Nanobody variants against a DUF4019 domain-containing protein from Duganella

A leucine on a helix of the target, a DUF4019 domain-containing protein from Duganella, lay where the nanobody's CDR loops converged. Binding was judged throughout from predicted interfaces, so both structures and outcomes were computed rather than measured.

Target sequence: MKKLIPFALAALLASGSAVAQGAKEVSDARAATENFMKLMDAEEYSAAWNASADSVRKETSKMAWNLLSSAVHLPLGAARGHSYKSASVKPGTITFEYVGDYENSHNVQESITTVREKDGMWRVSGYGIHADSKPATP

Starting nanobody: QGQLVESGGGLVQPGGSLRLSCADAGDISRTLITAWYRQAPGKERELVARIILRTTPEYADFVKGRFTISRDNAKSTLYLQMNSLKPEDTAMYYCARTDGIAGDYDYWGQGTRVTVSA

Backbone model:
Amino acid sequence: MKKLIPFALAALLASGSAVAQGAKEVSDARAATENFMKLMDAEEYSAAWNASADSVRKETSKMAWNLLSSAVHLPLGAARGHSYKSASVKPGTITFEYVGDYENSHNVQESITTVREKDGMWRVSGYGIHADSKPATP
Amino acid sequence: QGQLVESGGGLVQPGGSLRLSCADAGDISRTLITAWYRQAPGKERELVARIILRTTPEYADFVKGRFTISRDNAKSTLYLQMNSLKPEDTAMYYCARTDGIAGDYDYWGQGTRVTVSA
Repeated sequence: MKKLIPFALAALLASGSAVAQGAKEVSDARAATENFMKLMDAEEYSAAWNASADSVRKETSKMAWNLLSSAVHLPLGAARGHSYKSASVKPGTITFEYVGDYENSHNVQESITTVREKDGMWRVSGYGIHADSKPATP
Repeated sequence: QGQLVESGGGLVQPGGSLRLSCADAGDISRTLITAWYRQAPGKERELVARIILRTTPEYADFVKGRFTISRDNAKSTLYLQMNSLKPEDTAMYYCARTDGIAGDYDYWGQGTRVTVSA
């Protein structure tokens, strides 16, 4: 017999509406970023393109995206993990910095920009990756 | 770092041709994406053409076969051959390059002006 204990309300710890909304936006954008990185790590480049912002899909064809993604990721080898570093928040745009660890390259600087689109969803609009131990300027 | 220097802009009549050059003091041959962008007065900067993975050209829809992007790896130079020029092609033209896949380019030139008028 399984017992299901519904927690009607987890304690809402937000101290204010603007602070809670800002934290939610960062959390949502970070989730989109990490889903994007998961797709890229799995070499599901077409799926990553489908999940990207309209600006990416208009500027870069799916074919070009797949070629670029392969050319960048093939030399890196299998991904081993991504370490969150920071977020830069602007209205409707959040840029995340990670350090990636790959089979053939360590301390890889990863910069991922997300935008909030008209449907309210955060989607990746920029992706930079540099095999350098120091962060690149976003 | 690399410095990108555009040249070859000028004044031409409609239907004329220009060839833009972009010299790179760095090693353009090792860059994943090299591109030409343009910005007309009062408009947003827009992609004109780019070379992906040093070999694969892509063009904006408005180009419609009138422009050809190319590069000479030995000279570290990117070119834009522009034929059948129209007044709406009047803009500042910039070359750019990046090692990234999407988003902002890492390096930009100062631009070269193209004016197409009767």

Numbering runs sequentially along each chain and follows no antibody scheme. Residues belong to the nanobody unless marked as the target's.

That leucine was target L68, which in the starting model lay against I33 of CDR1, I52 and L53 of CDR2, and I101 of CDR3. On one side of this nonpolar patch, Y37, R50 and E58 formed hydrogen bonds with target E59, T60 and S61. Nearby, the backbone of I101 and A102 paired with that of target Y127, on a strand.

1. The CDR1 substitution L32->I was strongly disfavored by the calculation relative to the starting design. L32 had rested against V72 on the target helix, and the mutant gave no reliable binding pose. Isoleucine is as large and as nonpolar as leucine but branches closer to the backbone, so the loss probably reflected shape. The starting design remained the running best.

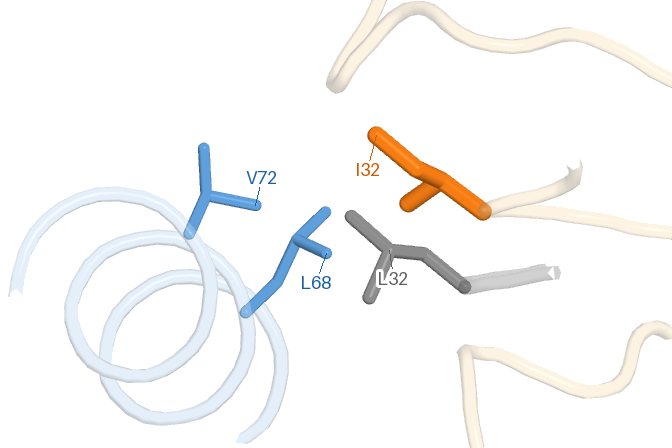
L32->I is shown beside target L68 and V72, with the old side chain in gray, the new one in orange and the target's residues in blue. Only one of the repeated predictions is pictured each time, with dashes for its possible hydrogen bonds; some don't hold up in repeat predictions, and the text doesn't count them.

2. I52->T, in CDR2, was predicted to destabilize the complex severely. The isoleucine had covered target A64 and L68, a helical turn apart, whereas the threonine mutant could not be placed with any certainty. Threonine keeps the branching but is shorter and carries a hydroxyl, which plausibly made it a poor partner for two hydrocarbon side chains.

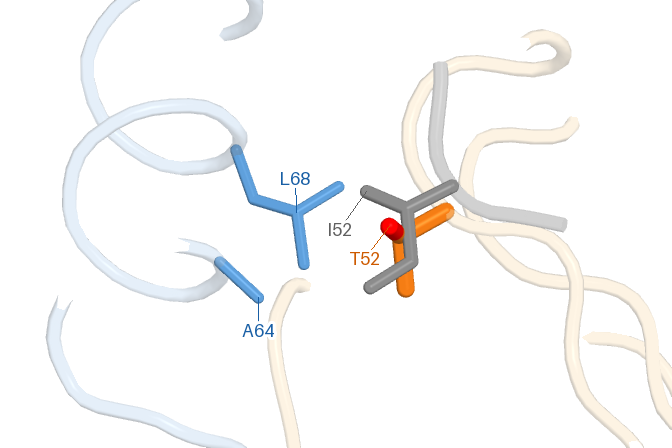
I52->T is shown with target A64 and L68.

3. At the same position, I52->W was heavily disfavored by the calculation. No dependable pose emerged to show what became of the contacts with target A64 and L68. Tryptophan offers ample nonpolar surface, but its rigid double ring may have been too bulky for the space beside the helix. I52 was retained.

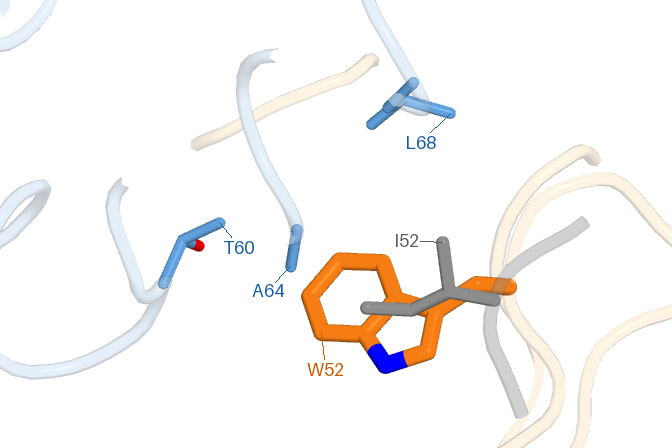
I52->W appears with target T60, A64 and L68.

4. The CDR3 substitution G103->Y was predicted to destabilize the complex. The glycine had only grazed S125 and G126 on the target strand, and the mutant's position on the target was uncertain. Glycine permits close approach and backbone angles that other residues resist, and either property could have mattered here despite so little direct contact.

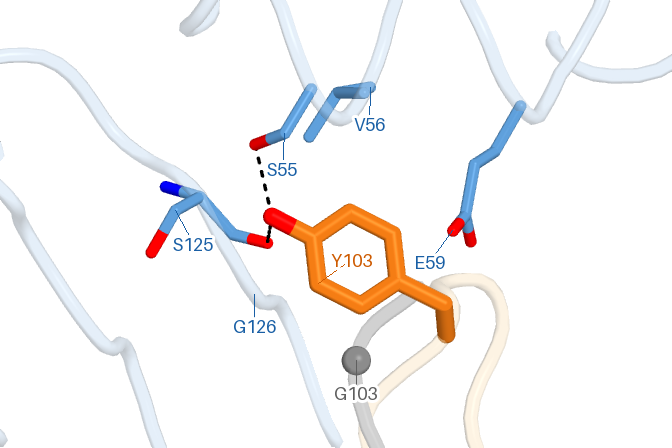
G103->Y is drawn among target S55, V56, E59, S125 and G126.

5. One residue earlier, A102->W was disfavored by the calculation. A102 had formed a backbone-to-backbone hydrogen bond with target Y127, and the mutant yielded no trustworthy arrangement of the two proteins. Tryptophan has the same backbone groups available, so a likely explanation was that its bulk kept the loop from lying along the strand.

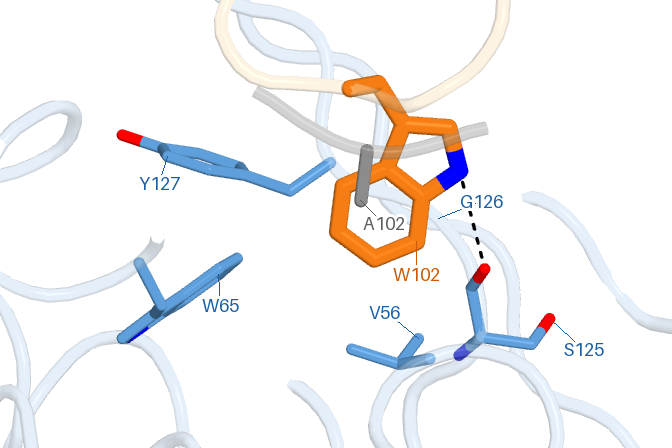
A102->W is shown with target V56, W65, S125, G126 and Y127.

6. D99->E, also in CDR3, was predicted to stabilize the complex. The aspartate had made only marginal contact with target I129 and H130, while the glutamate both hydrogen-bonded to target H130 and lay against it. The charge was unchanged, which suggested that the extra methylene gave the carboxylate the reach to meet the histidine. This mutant became the running best.

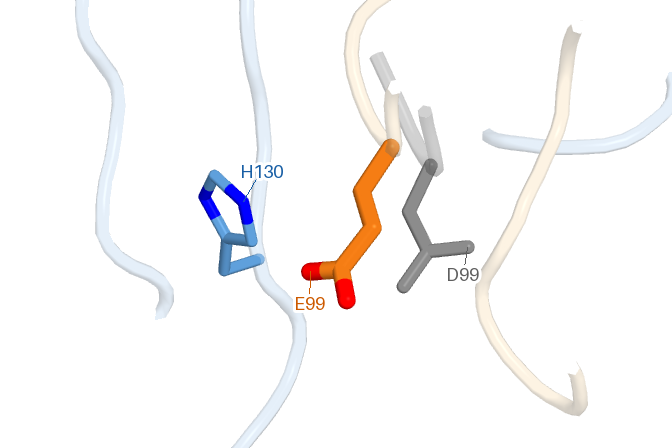
D99->E is shown next to target H130.

7. E99->N was disfavored by the calculation against the new running best. The asparagine merely brushed target I129 and H130, much as aspartate had, and the hydrogen bond and packing with the histidine were gone. Elsewhere, E58 lost its hydrogen bond to target S61. The shorter side chain probably could not reach its partner, although the costs of the local and distant changes could not be separated. E99 stayed.

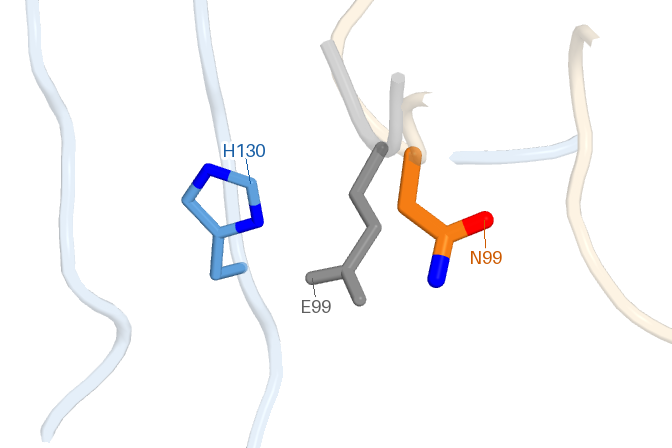
E99->N is drawn with target H130.

8. The calculation favored the neighboring CDR3 substitution —

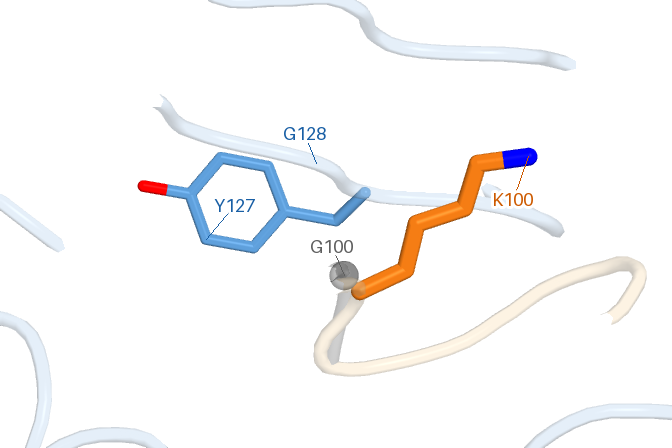
G100->K appears with target Y127 and G128.That substitution, G100->K, replaced a glycine that had only skimmed target Y127 and G128 with a lysine that packed against target G128. No salt bridge appeared, so the predicted gain more likely came from the lysine's methylene chain covering the strand where the target had no side chain. The design carrying E99 and K100 became the running best.

9. I33->T, in CDR1, left the predicted stability about the same. The isoleucine's packing against target L68 dwindled to a glancing touch. E99 also lost its hydrogen bond to target H130, while R30 gained one to that histidine. Position 33 may have been peripheral enough to tolerate a smaller, polar residue, but the running best kept I33.

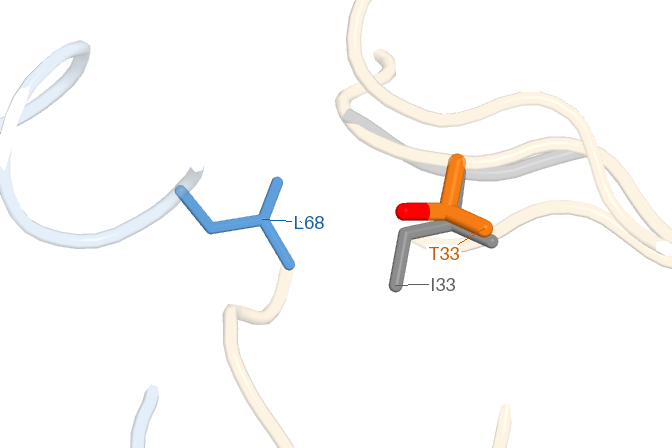
I33->T is shown beside target L68.

10. I52->F was predicted to destabilize the complex. The phenylalanine still lay against target A64 and L68, but the hydrogen bond from E58 to target S61 disappeared. The flat ring may have preserved the nonpolar contact at the cost of shifting its neighbors. Together with threonine and tryptophan, it pointed to a preference for isoleucine's size and shape.

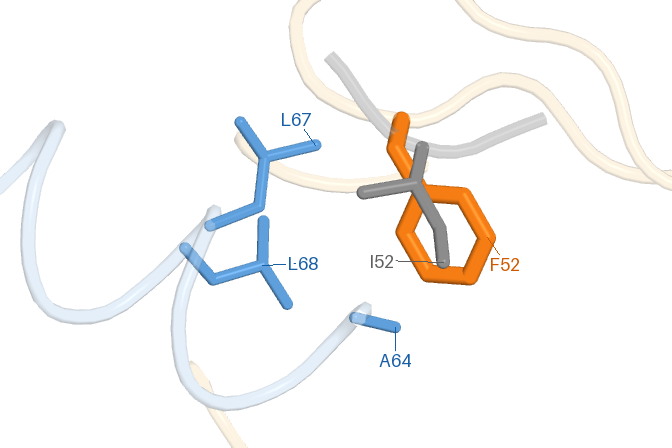
I52->F is drawn with target A64, L67 and L68.

11. Y105->H, in CDR3, was strongly disfavored by the calculation. Neither residue made a persistent contact with the target. The hydrogen bond from E99 to target H130 was lost, but the contacts did not explain so large a drop. One possibility was that the tyrosine supported the conformation of CDR3 from within the nanobody.

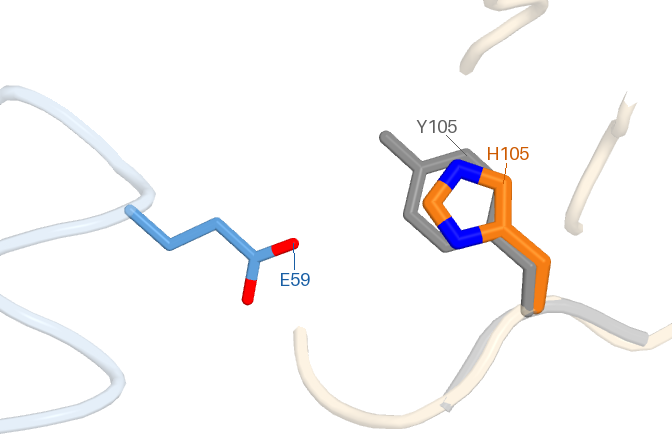
Y105->H is shown with target E59.

12. E99->N, now made with K100 present, was again predicted to destabilize the complex. The hydrogen bond to target H130 gave way to a faint contact with target I129. This time E58 kept its bond, which suggested that the uncompensated change at position 99 was enough to incur a penalty.

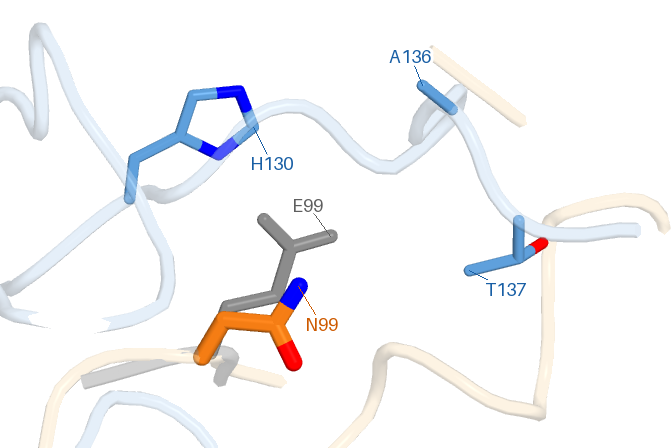
E99->N appears with target H130, A136 and T137.

13. The CDR1 substitution R30->G was neither favored nor disfavored by the calculation. The arginine had lightly touched S133 in a target loop, and the glycine made no lasting contact. The long, charged side chain apparently contributed little in this background, and the running best was unchanged.

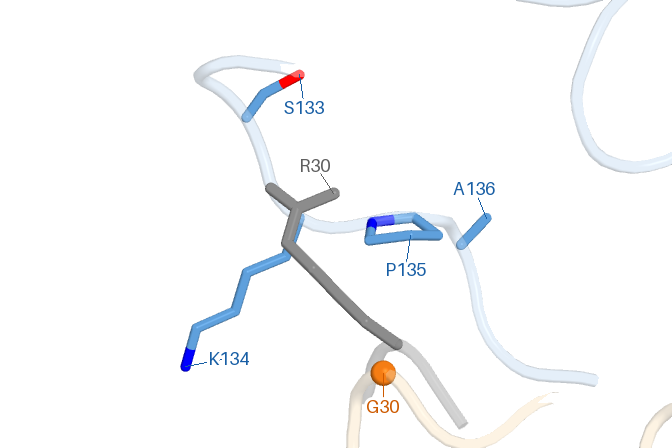
R30->G is drawn with target S133, K134, P135 and A136.

14. L53->I, in CDR2, was disfavored by the calculation. Both side chains sat against target L67, L68 and A71, so the contacts offered no explanation. Moving the branch toward the backbone may have subtly worsened the fit or strained the loop. L53 was retained.

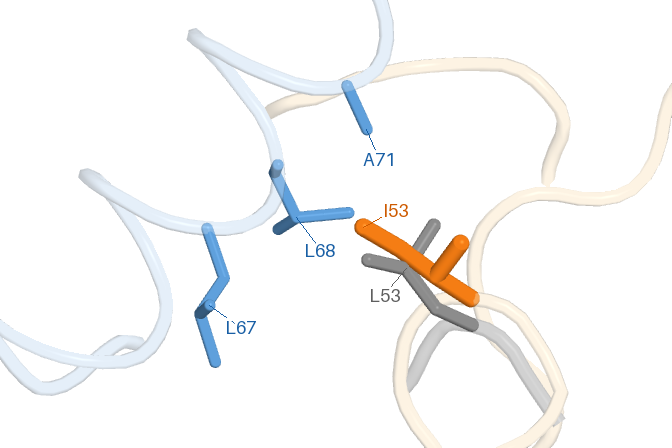
L53->I is shown against target L67, L68 and A71.

15. E99->S made essentially no difference to the predicted stability. Serine gave up the hydrogen bond to target H130 and found no steady partner. Meanwhile, R30 packed against target D132 and hydrogen-bonded to the backbone of target D132 and S133. These gains, absent from the asparagine mutants, may have offset the loss. E99 remained in the running best.

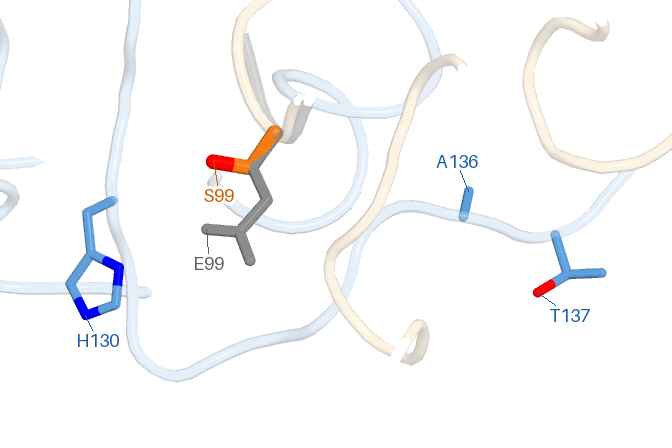
E99->S is shown with target H130, A136 and T137.

16. G103->N was predicted to destabilize the complex greatly. Where glycine had lain just within reach of target S125 and G126, asparagine left the binding pose unresolved. Since a modest polar side chain and a large aromatic one had both fared poorly, the position probably depended on glycine's small size or backbone freedom.

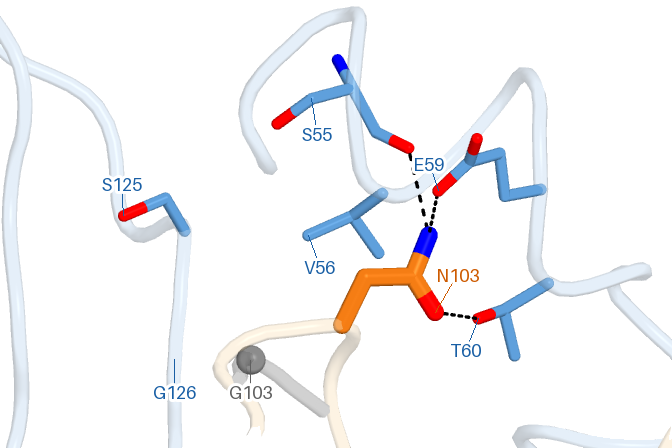
G103->N is drawn among target S55, V56, E59, T60, S125 and G126.

17. With R30->D, the predicted stability stayed roughly level. A slight contact with target S133 was exchanged for one with target H130, while L32 lost its packing on target L68 and E99 its hydrogen bond to target H130. The contacts did not show why these losses cost so little, but tolerance of a charge reversal suggested that position 30 had no essential electrostatic role. The substitution was not carried forward.

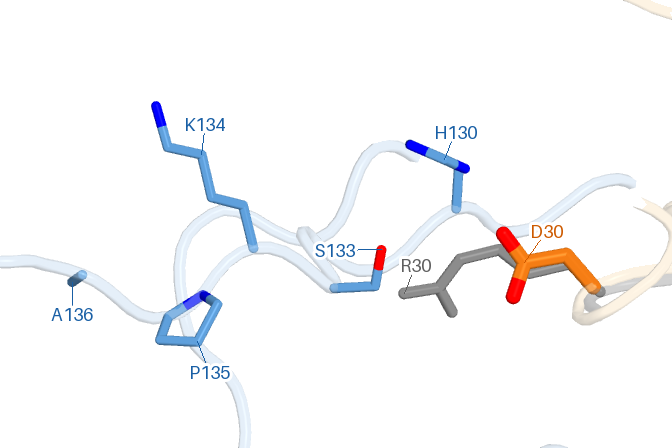
R30->D appears with target H130, S133, K134, P135 and A136.

The best design overall combined D99->E and G100->K. The calculation strongly favored it over the starting nanobody, although confidence in its modelled interface was only moderate.

Final nanobody: QGQLVESGGGLVQPGGSLRLSCADAGDISRTLITAWYRQAPGKERELVARIILRTTPEYADFVKGRFTISRDNAKSTLYLQMNSLKPEDTAMYYCARTEKIAGDYDYWGQGTRVTVSA

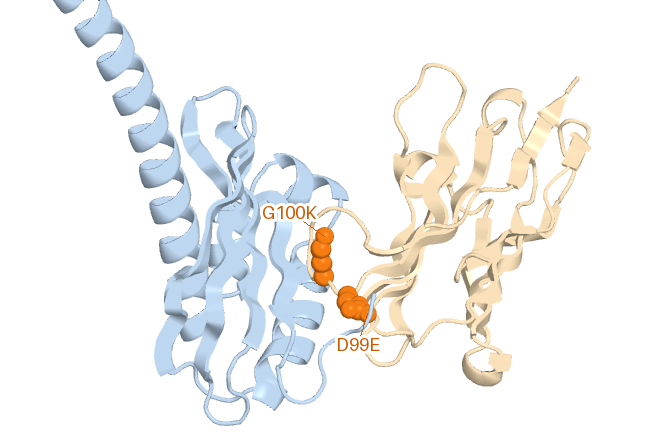
The whole final complex is shown with the target in pale blue, the nanobody in pale orange and the side chains from D99->E and G100->K as orange spheres.

Against this target, the predictions favored closely fitted aliphatic side chains around target L68: leucine at 32, isoleucine at 52 and leucine at 53. They disfavored even isoleucine in place of either leucine, as well as threonine or the aromatic residues tried at 52. I101 packed against target W65, L68, V72 and Y127, and Y37, R50 and E58 supplied hydrogen bonds to target E59 through S61. None of these four was varied, so the case for keeping them rested on modelled contacts alone.

Along the target strand, the predictions favored a CDR3 that kept its backbone pairing with target Y127, with lysine at 100 over target G128 and glutamate at 99 reaching target H130. Serine was a comparable alternative at 99, whereas aspartate and asparagine were poorer. The changes to avoid were tryptophan's bulk at 102, replacement of glycine at 103 and histidine for tyrosine at 105. The predictions left the most latitude at position 30, which accepted glycine or aspartate, and at position 33, which accepted threonine.